# Mutating a nanobody against a PD-(D/E)XK endonuclease

The surface covered by this binder is a largely hydrophobic helical face, together with neighbouring strands and loops. It belongs to a group I intron-associated PD-(D/E)XK endonuclease from Bacillaceae, and the binder is a 118-residue nanobody. All structures and outcomes here come from computational predictions assessed at the interface, not from measurement.

Target sequence: MNEAKKNSHMVGTVSELSVMLEYAKRGYTINLPTTPARYDFIAEKDGRSVKVQVKHGSTFNGERELLGFSKTPYNKRDVDVIAMFDSNDGTIYYIPTDHVEGMTSIRLRIEPYLYSVKSEKALIAEHYKKFIG

Starting nanobody: QVQLVESGGGLVRPGGSLRLSCAASGSISEDDAMGWYRQAPGKQRELVARILGKILILYADSVKGRFTISRDNAKNAVYLQMNSLKPEDTAVYYCNALNMKLIGEEYWGQGTQVTVSS

Backbone model:
């Protein structure tokens, strides 16, 4: 196993644990699938459940964006929230799946561009900082 | 720069109990994940239990209801209480710590043998 693949496993584990902890701190019960699922966990509270998929956000475009990839298109039927984790500062962005329906990548714009073309497909990261339960 | 030292392993009859301890030296935050893995001969290492922030506790399905993980942040230690032990619990048990802020910093203890046998 090369070093890059090994580091990717660590980032994924930290991302998932960080998001699960945030839901647990808010009183949600964390339910993990025992078989492969499109979500990483289900958070349950007061008889309601949220299907959460966690993504590690990789720094992109000179640290002005976060980028997350999925092998399959995001689908609201399978996942309610995509939680994107920024390992640089521990920030979690909560994206309703219908905002990225059918996409295989998510681009969050963190800072304004000074010298590059504005991307029409990028989401404004500041709009997604609020927890979604 | 973190060392993990396990203790409490041994030989026990089926149905018996053991308590594993893991003392950490160095900078381990209460917000970092600590836990236990095990590896039986010829098998892959598997997660047994993990605790993060004293509130997020995860168990392998095979040990739920029998094993309890706990953490003492003042002593920088994590514990695994193992009750109702079965022969299939026989393995080397490893303490693990995962730095939640510095990605790529994962620490392992040397392991302690647990043997459940008639």
């Amino acid at each position: 196993m090369n070093e890059a693949k090994k580091n990717s496993h660590m980032v994924g584990t930290v991302s998932e644990l960080s998001v699960m902890l945030e839901y647990a701190k808010r009183g949600y019960t964390i339910n993990l699938p025992t078989t492969p699922a499109r979500y990483d966990f289900i958070a349950e509270k007061d008889g309601r459940s949220v299907k959460v998929q966690v993504k590690h956000g990789s720094t992109f475009n000179g640290e002005r964006e976060l980028l997350g990839f999925s092998k399959t298109p995001y689908n609201k039927r399978d996942v309610d929230v995509i939680a994107m984790f920024d390992s640089n500062d521990g920030t979690i962005y909560y994206i309703p799946t219908d905002h990225v329906e059918g996409m295989t990548s998510i681009r969050l714009r963190i800072e304004p561009y000074l010298y590059s073309v504005k991307s029409e497909k990028a989401l404004i990261a500041e709009h997604y900082k609020k927890f979604i339960g | 720069q973190v060392q993990l030292v396990e203790s409490g392993g041994g030989l026990v009859r089926p149905g018996g109990s053991l308590r594993l301890s893991c003392a950490a030296s160095g900078s381990i935050s209460e917000d970092d994940a600590m836990g236990w893995y095990r590896q039986a001969p010829g098998k892959q290492r598997e997660l047994v239990a993990r605790i993060l922030g004293k509130i997020l506790i995860l168990y392998a399905d095979s040990v739920k209801g029998r094993f309890t993980i706990s953490r003492d942040n003042a002593k920088n230690a994590v514990y695994l209480q193992m009750n109702s032990l079965k022969p299939e619990d026989t393995a080397v048990y490893y303490c693990n710590a995962l730095n939640m802020k510095l990605i790529g910093e994962e620490y392992w203890g040397q392991g302690t043998q647990v043997t459940v046998s008639s």

Residues are numbered sequentially along each chain, not by an antibody scheme. In the nanobody's CDR2 loop, Arg50, Leu52, Ile55 and Leu56 cover the target helix from Leu17 to Lys25. In CDR3, Leu98, Met100, Ile103 and Glu106 cover the target from Met10 to Ser18. This design is the first lead, and each candidate is built on the current lead.

## Leu52 to Gly and Ile103 to Val

Against the current lead, Leu52 to Gly with Ile103 to Val is predicted to make a far poorer binder. Leu52 rests on target Leu17 and Leu21, and Ile103 on target Met10, Val11, Val14 and Ser87. The candidate has no reliable bound structure. Both mutations remove hydrophobic surface, so either could be responsible, and neither is kept.

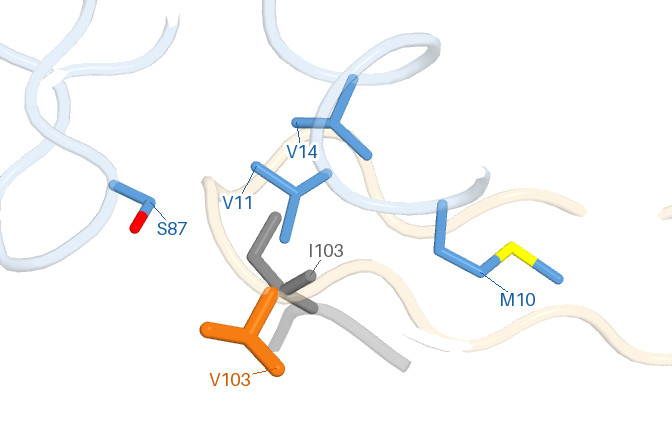
Ile103 to Val overlaid on the lead's pose, with the old side chain gray, the new one orange, and target Met10, Val11, Val14 and Ser87 blue. Dashes in these pictures mark polar contacts in a single prediction; the text counts only contacts that most of the models share.

## Leu52 to Ser and Leu56 to Pro

With Leu52 to Ser and Leu56 to Pro, predicted binding comes out far weaker. The leucines together cover target Leu17, Met20 and Leu21, and the candidate cannot be placed with confidence. Polar serine probably suits this greasy patch badly, while proline may distort the backbone. Both leucines stay.

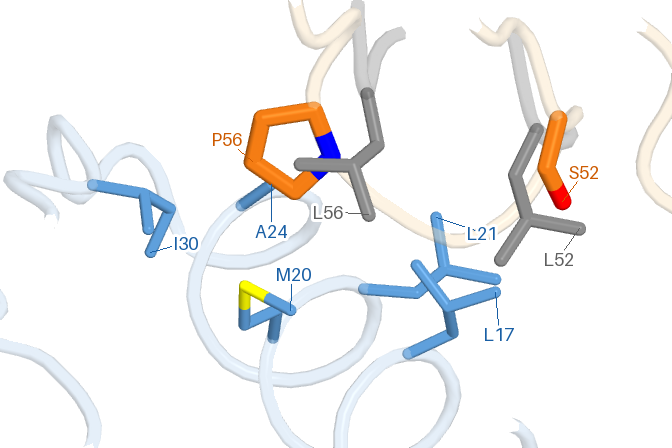
Leu52 to Ser and Leu56 to Pro on the lead's pose, beside target Leu17, Met20 and Leu21.

## Gly104 to Asn

After Gly104 to Asn, binding is expected to be greatly reduced. Gly104 only grazes target Met10, so lost contact hardly explains why no convincing complex emerges. The loop may need glycine's small size or unusual backbone angles. The lead is unchanged.

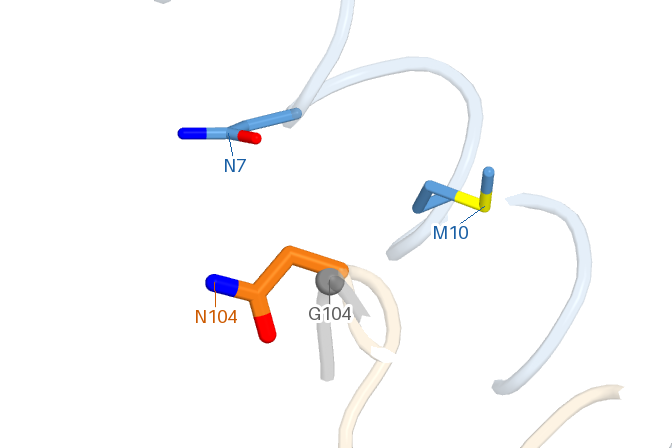
Gly104 to Asn on the lead's pose, near target Asn7 and Met10.

## Leu98 to Ile

For Leu98 to Ile, the computed verdict is beneficial. Leucine lies against target Thr13 and Val14, whereas isoleucine meets Met10. Elsewhere, binder Leu56 gains target Ala24, binder Leu58 gains target Ile30, and binder Glu106 forms a backbone hydrogen bond with target Lys5. Branching closer to the backbone may let the whole nanobody settle more snugly. This candidate becomes the lead.

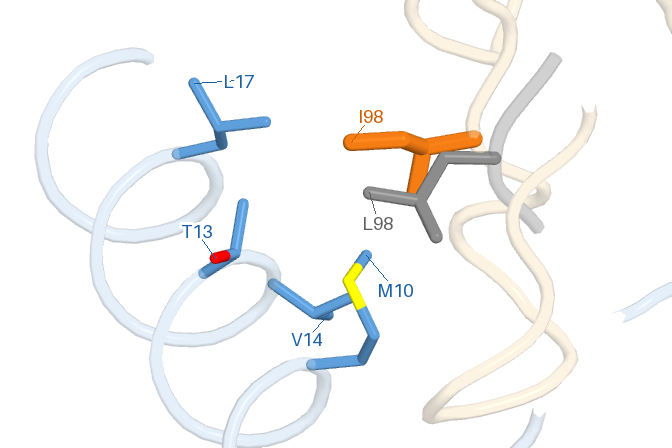
Leu98 to Ile, with target Met10, Thr13, Val14 and Leu17.

## Leu58 to Glu and Gly104 to Asp

The candidate carrying Leu58 to Glu and Gly104 to Asp is predicted to underperform the current lead by a wide margin. Leu58 contacts target Ile30, and Gly104 skims several target residues, including Met10 and Val14. No dependable pose remains. Carboxylates are costly to bury, though losing the glycine might be enough by itself. Both mutations are dropped.

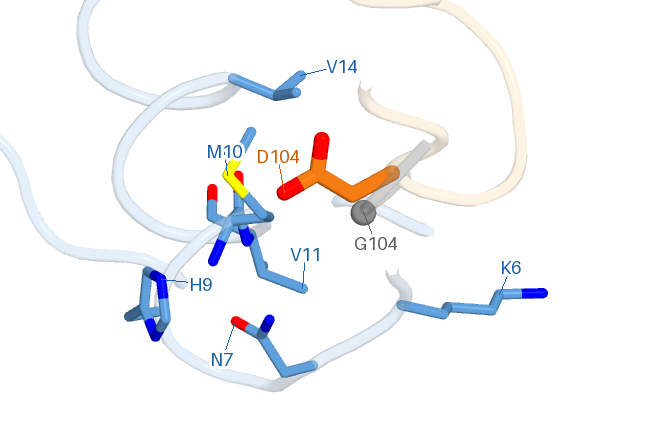
Gly104 to Asp on the lead's pose, near target Lys6, Asn7, Met10 and Val14.

## Ile103 to Pro

Against the current lead, Ile103 to Pro is predicted to leave a much poorer binder. Isoleucine nestles against target Val11, Val14 and Ser87, while the proline candidate has no trustworthy placement. Proline restricts the backbone, which this version of the nanobody apparently cannot accommodate. The lead stands.

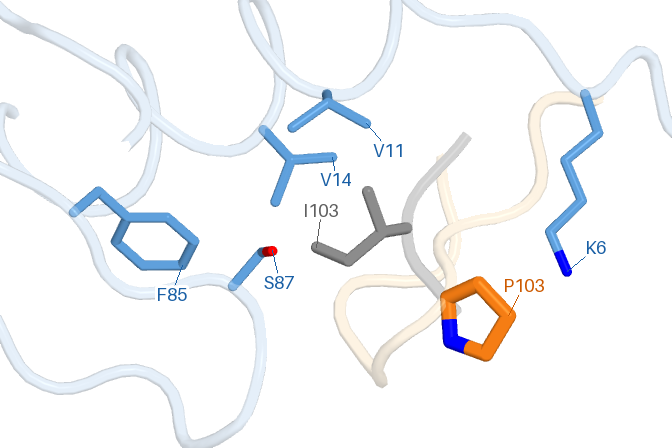
Ile103 to Pro on the lead's pose, with target Val11, Val14, Phe85 and Ser87.

## Tyr107 to Leu

With Tyr107 to Leu, modelled binding comes out about equal to the current lead's. Tyrosine touches target Ala4, but leucine finds no lasting partner. The nanobody shifts, losing the hydrogen bond to target Lys5 while its Ile103 gains target Met10. These changes may offset each other, and Tyr107 stays.

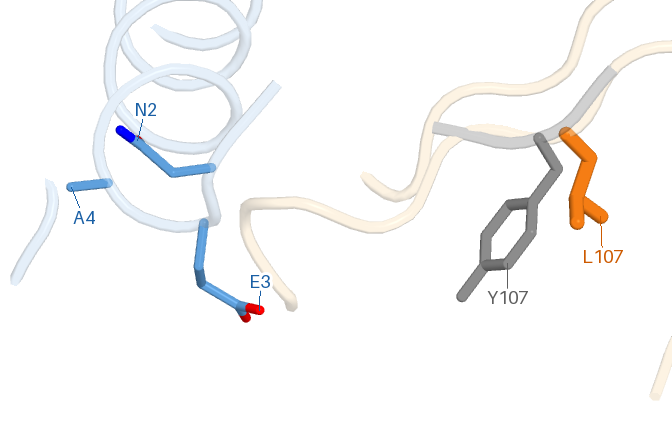
Tyr107 to Leu, beside target Asn2, Glu3 and Ala4.

## Glu106 to Gln and Tyr107 to Phe

After Glu106 to Gln and Tyr107 to Phe, binding is expected to be essentially unchanged. Gln106 still lies on target Met10 but loses the backbone bond to Lys5, and Phe107 lets go of target Ala4. A new backbone hydrogen bond between binder Ile103 and target Val11 may compensate. Neither mutation is carried forward.

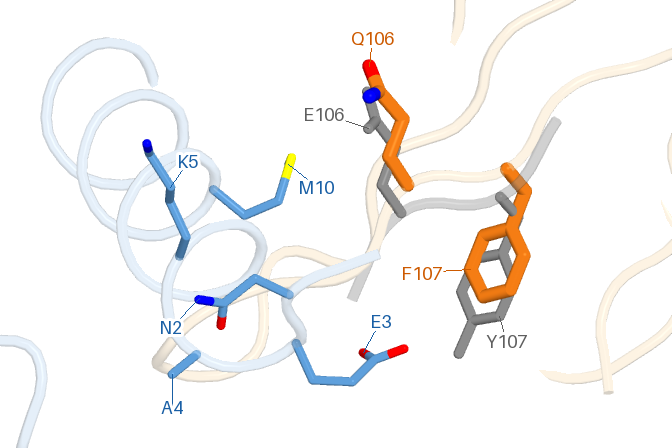
Glu106 to Gln and Tyr107 to Phe, with target Ala4, Lys5 and Met10.

## Ala33 to Ser and Leu52 to Phe

For Ala33 to Ser with Leu52 to Phe, the computed verdict is strongly detrimental. Ala33, in CDR1, brushes target Leu17, and Leu52 sits on target Leu17 and Leu21. The candidate's binding geometry is unresolved. Phenylalanine may be too bulky here, or serine too polar, and the pairing cannot separate these effects. The lead is retained.

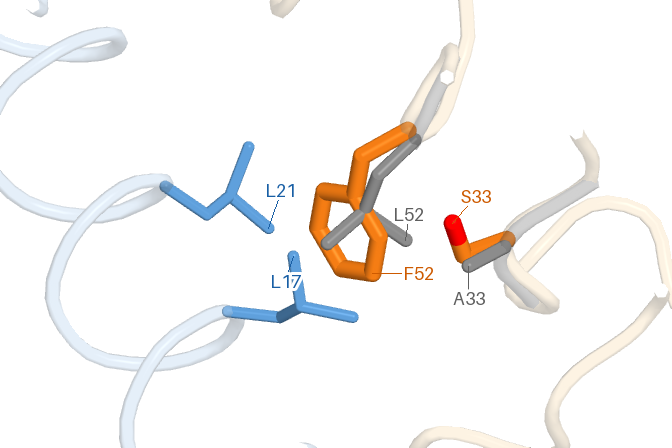
Ala33 to Ser and Leu52 to Phe on the lead's pose, with target Leu17 and Leu21.

## Ile55 to Trp and Ile103 to Met

The candidate carrying Ile55 to Trp and Ile103 to Met is predicted to outperform the current lead. In that lead, Ile55 rests only on target Ala24, whereas tryptophan spans Leu21, Ala24 and Lys25. Met103 trades isoleucine's packing for glancing contact with target Asn7, Met10 and Val11, and the bond to target Lys5 disappears. The broad indole ring is a plausible source of the gain, but neither mutation is tested alone. Both enter the lead.

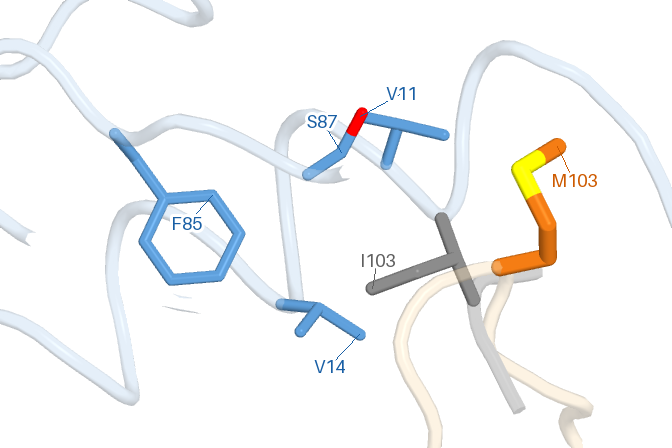
Ile103 to Met, with target Val11, Val14, Phe85 and Ser87.

## Asn99 to Lys and Met103 to Pro

Against the current lead, Asn99 to Lys with Met103 to Pro is predicted to make a better binder. Asn99 has no stable target contact, and lysine only brushes target Val14. Pro103 replaces methionine's light contacts with a backbone hydrogen bond to target Val11, necessarily through its carbonyl oxygen. Binder Leu102 also gains target Phe85.

Proline fares badly at this position in the earlier candidate, so its effect seems to depend on context: with Lys99 and Trp55 present, it may fix a useful loop shape. Both mutations are carried forward.

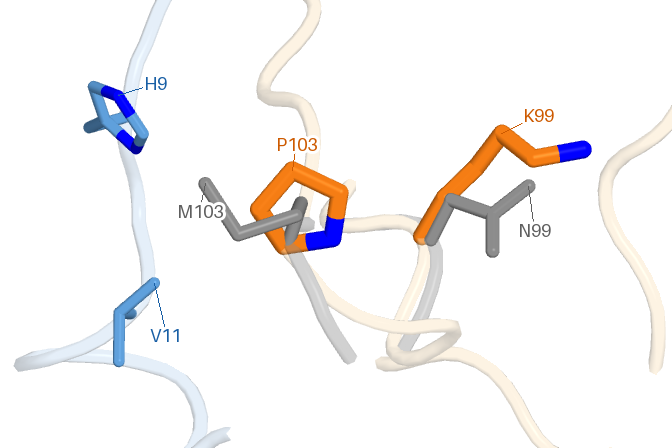
Asn99 to Lys and Met103 to Pro, with target His9 and Val11.

## Trp55 to Asn and Glu105 to Thr

With Trp55 to Asn and Glu105 to Thr, predicted binding comes out about level with the current lead's. Asn55 keeps target Ala24 and Lys25 but loses Leu21. Position 105 remains peripheral, grazing target Ala4, Lys5 and Met10 instead of Asn7 and Met10. A large ring at 55 therefore seems dispensable in this setting. The lead does not change.

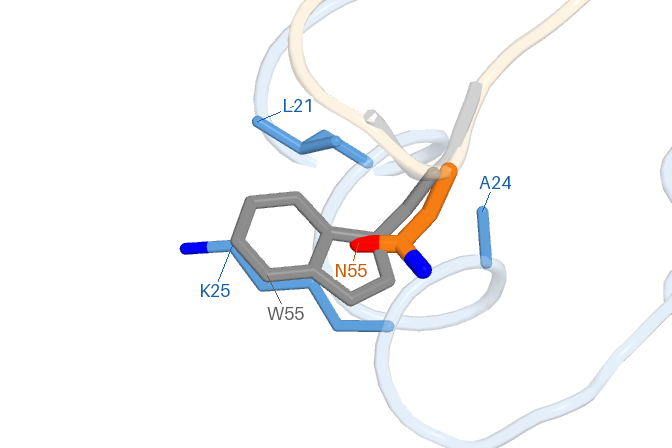
Trp55 to Asn, with target Leu21, Ala24 and Lys25.

## Ala33 to Asp and Leu102 to Arg

After Ala33 to Asp and Leu102 to Arg, binding is expected to fall sharply. Leu102 fits against target Val14, Phe85, Ser87 and Asp89, and Ala33 borders target Leu17. The candidate yields no credible complex. Both mutations bring charge to nonpolar contacts, which probably outweighs any attraction between arginine and target Asp89. Neither is kept.

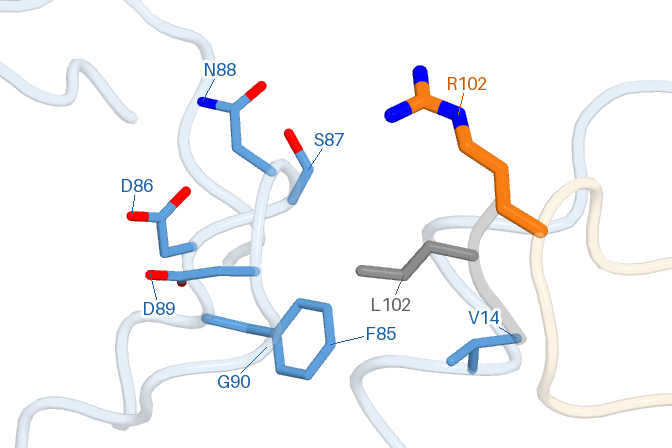
Leu102 to Arg on the lead's pose, with target Val14, Phe85, Ser87 and Asp89.

## Arg50 to Trp and Glu105 to Gln

For Arg50 to Trp with Glu105 to Gln, the computed verdict is detrimental. Tryptophan leans on target Leu17 just as arginine does, and Gln105 loses only a faint contact with target Asn7. The contacts do not explain the decline, and the lead stays.

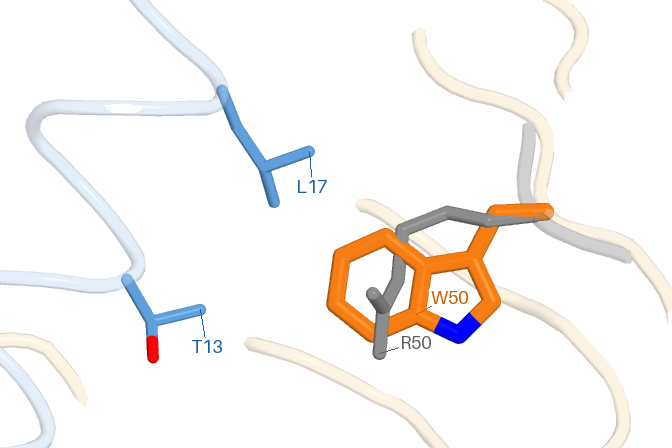
Arg50 to Trp, with target Thr13 and Leu17.

## Glu105 to Arg

The candidate carrying Glu105 to Arg is predicted to roughly match the current lead. Glutamate skims target Asn7 and Met10, and arginine only Met10. Tolerance of a charge reversal suggests that this side chain contributes little. Glu105 is retained.

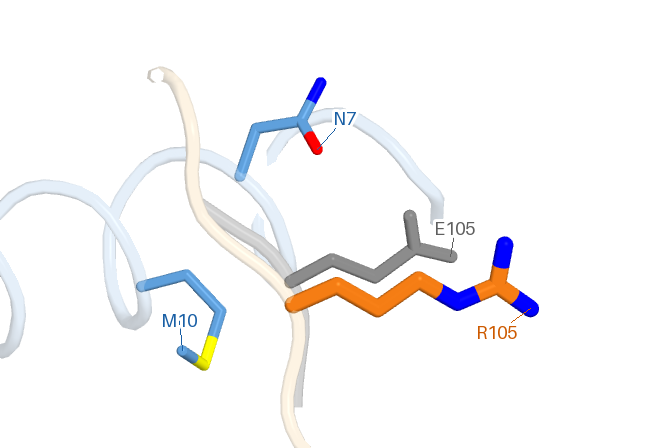
Glu105 to Arg, with target Asn7 and Met10.

## What the target wants from a binder

The best design carries Ile55 to Trp, Leu98 to Ile, Asn99 to Lys and Ile103 to Pro. It is predicted to bind far better than the starting nanobody, with a confidently modelled interface.

Final nanobody: QVQLVESGGGLVRPGGSLRLSCAASGSISEDDAMGWYRQAPGKQRELVARILGKWLILYADSVKGRFTISRDNAKNAVYLQMNSLKPEDTAVYYCNAIKMKLPGEEYWGQGTQVTVSS

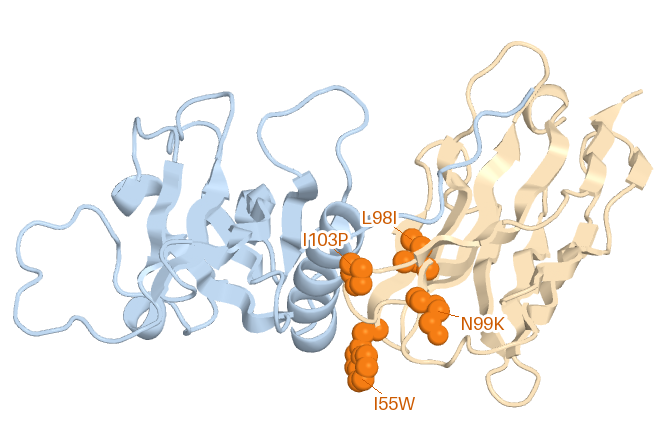
The final complex, with the target pale blue, the binder pale orange, and side chains that differ from the start as orange spheres.

The predictions favor nonpolar cover along the target helix. In CDR2, they favor Arg50 on target Leu17 and leucines at 52, 56 and 58 across target Leu17, Met20, Leu21, Ala24 and Ile30. Position 55 accepts tryptophan or, alongside Thr105, asparagine. In CDR3, they favor Ile98 on target Met10, Met100 on target Val14 and Leu17, and Leu102 against target Val14 and Phe85. Pro103 bonds to the backbone of target Val11, but appears beneficial only in the later background that includes Lys99.

Binder positions 105 to 107 appear tolerant. The predictions argue most directly against replacing Gly104. On the less certain evidence of paired mutations, they also discourage shrinking or enlarging Leu52, placing tryptophan at 50 or proline at 56, and introducing charge at 33, 58 or 102.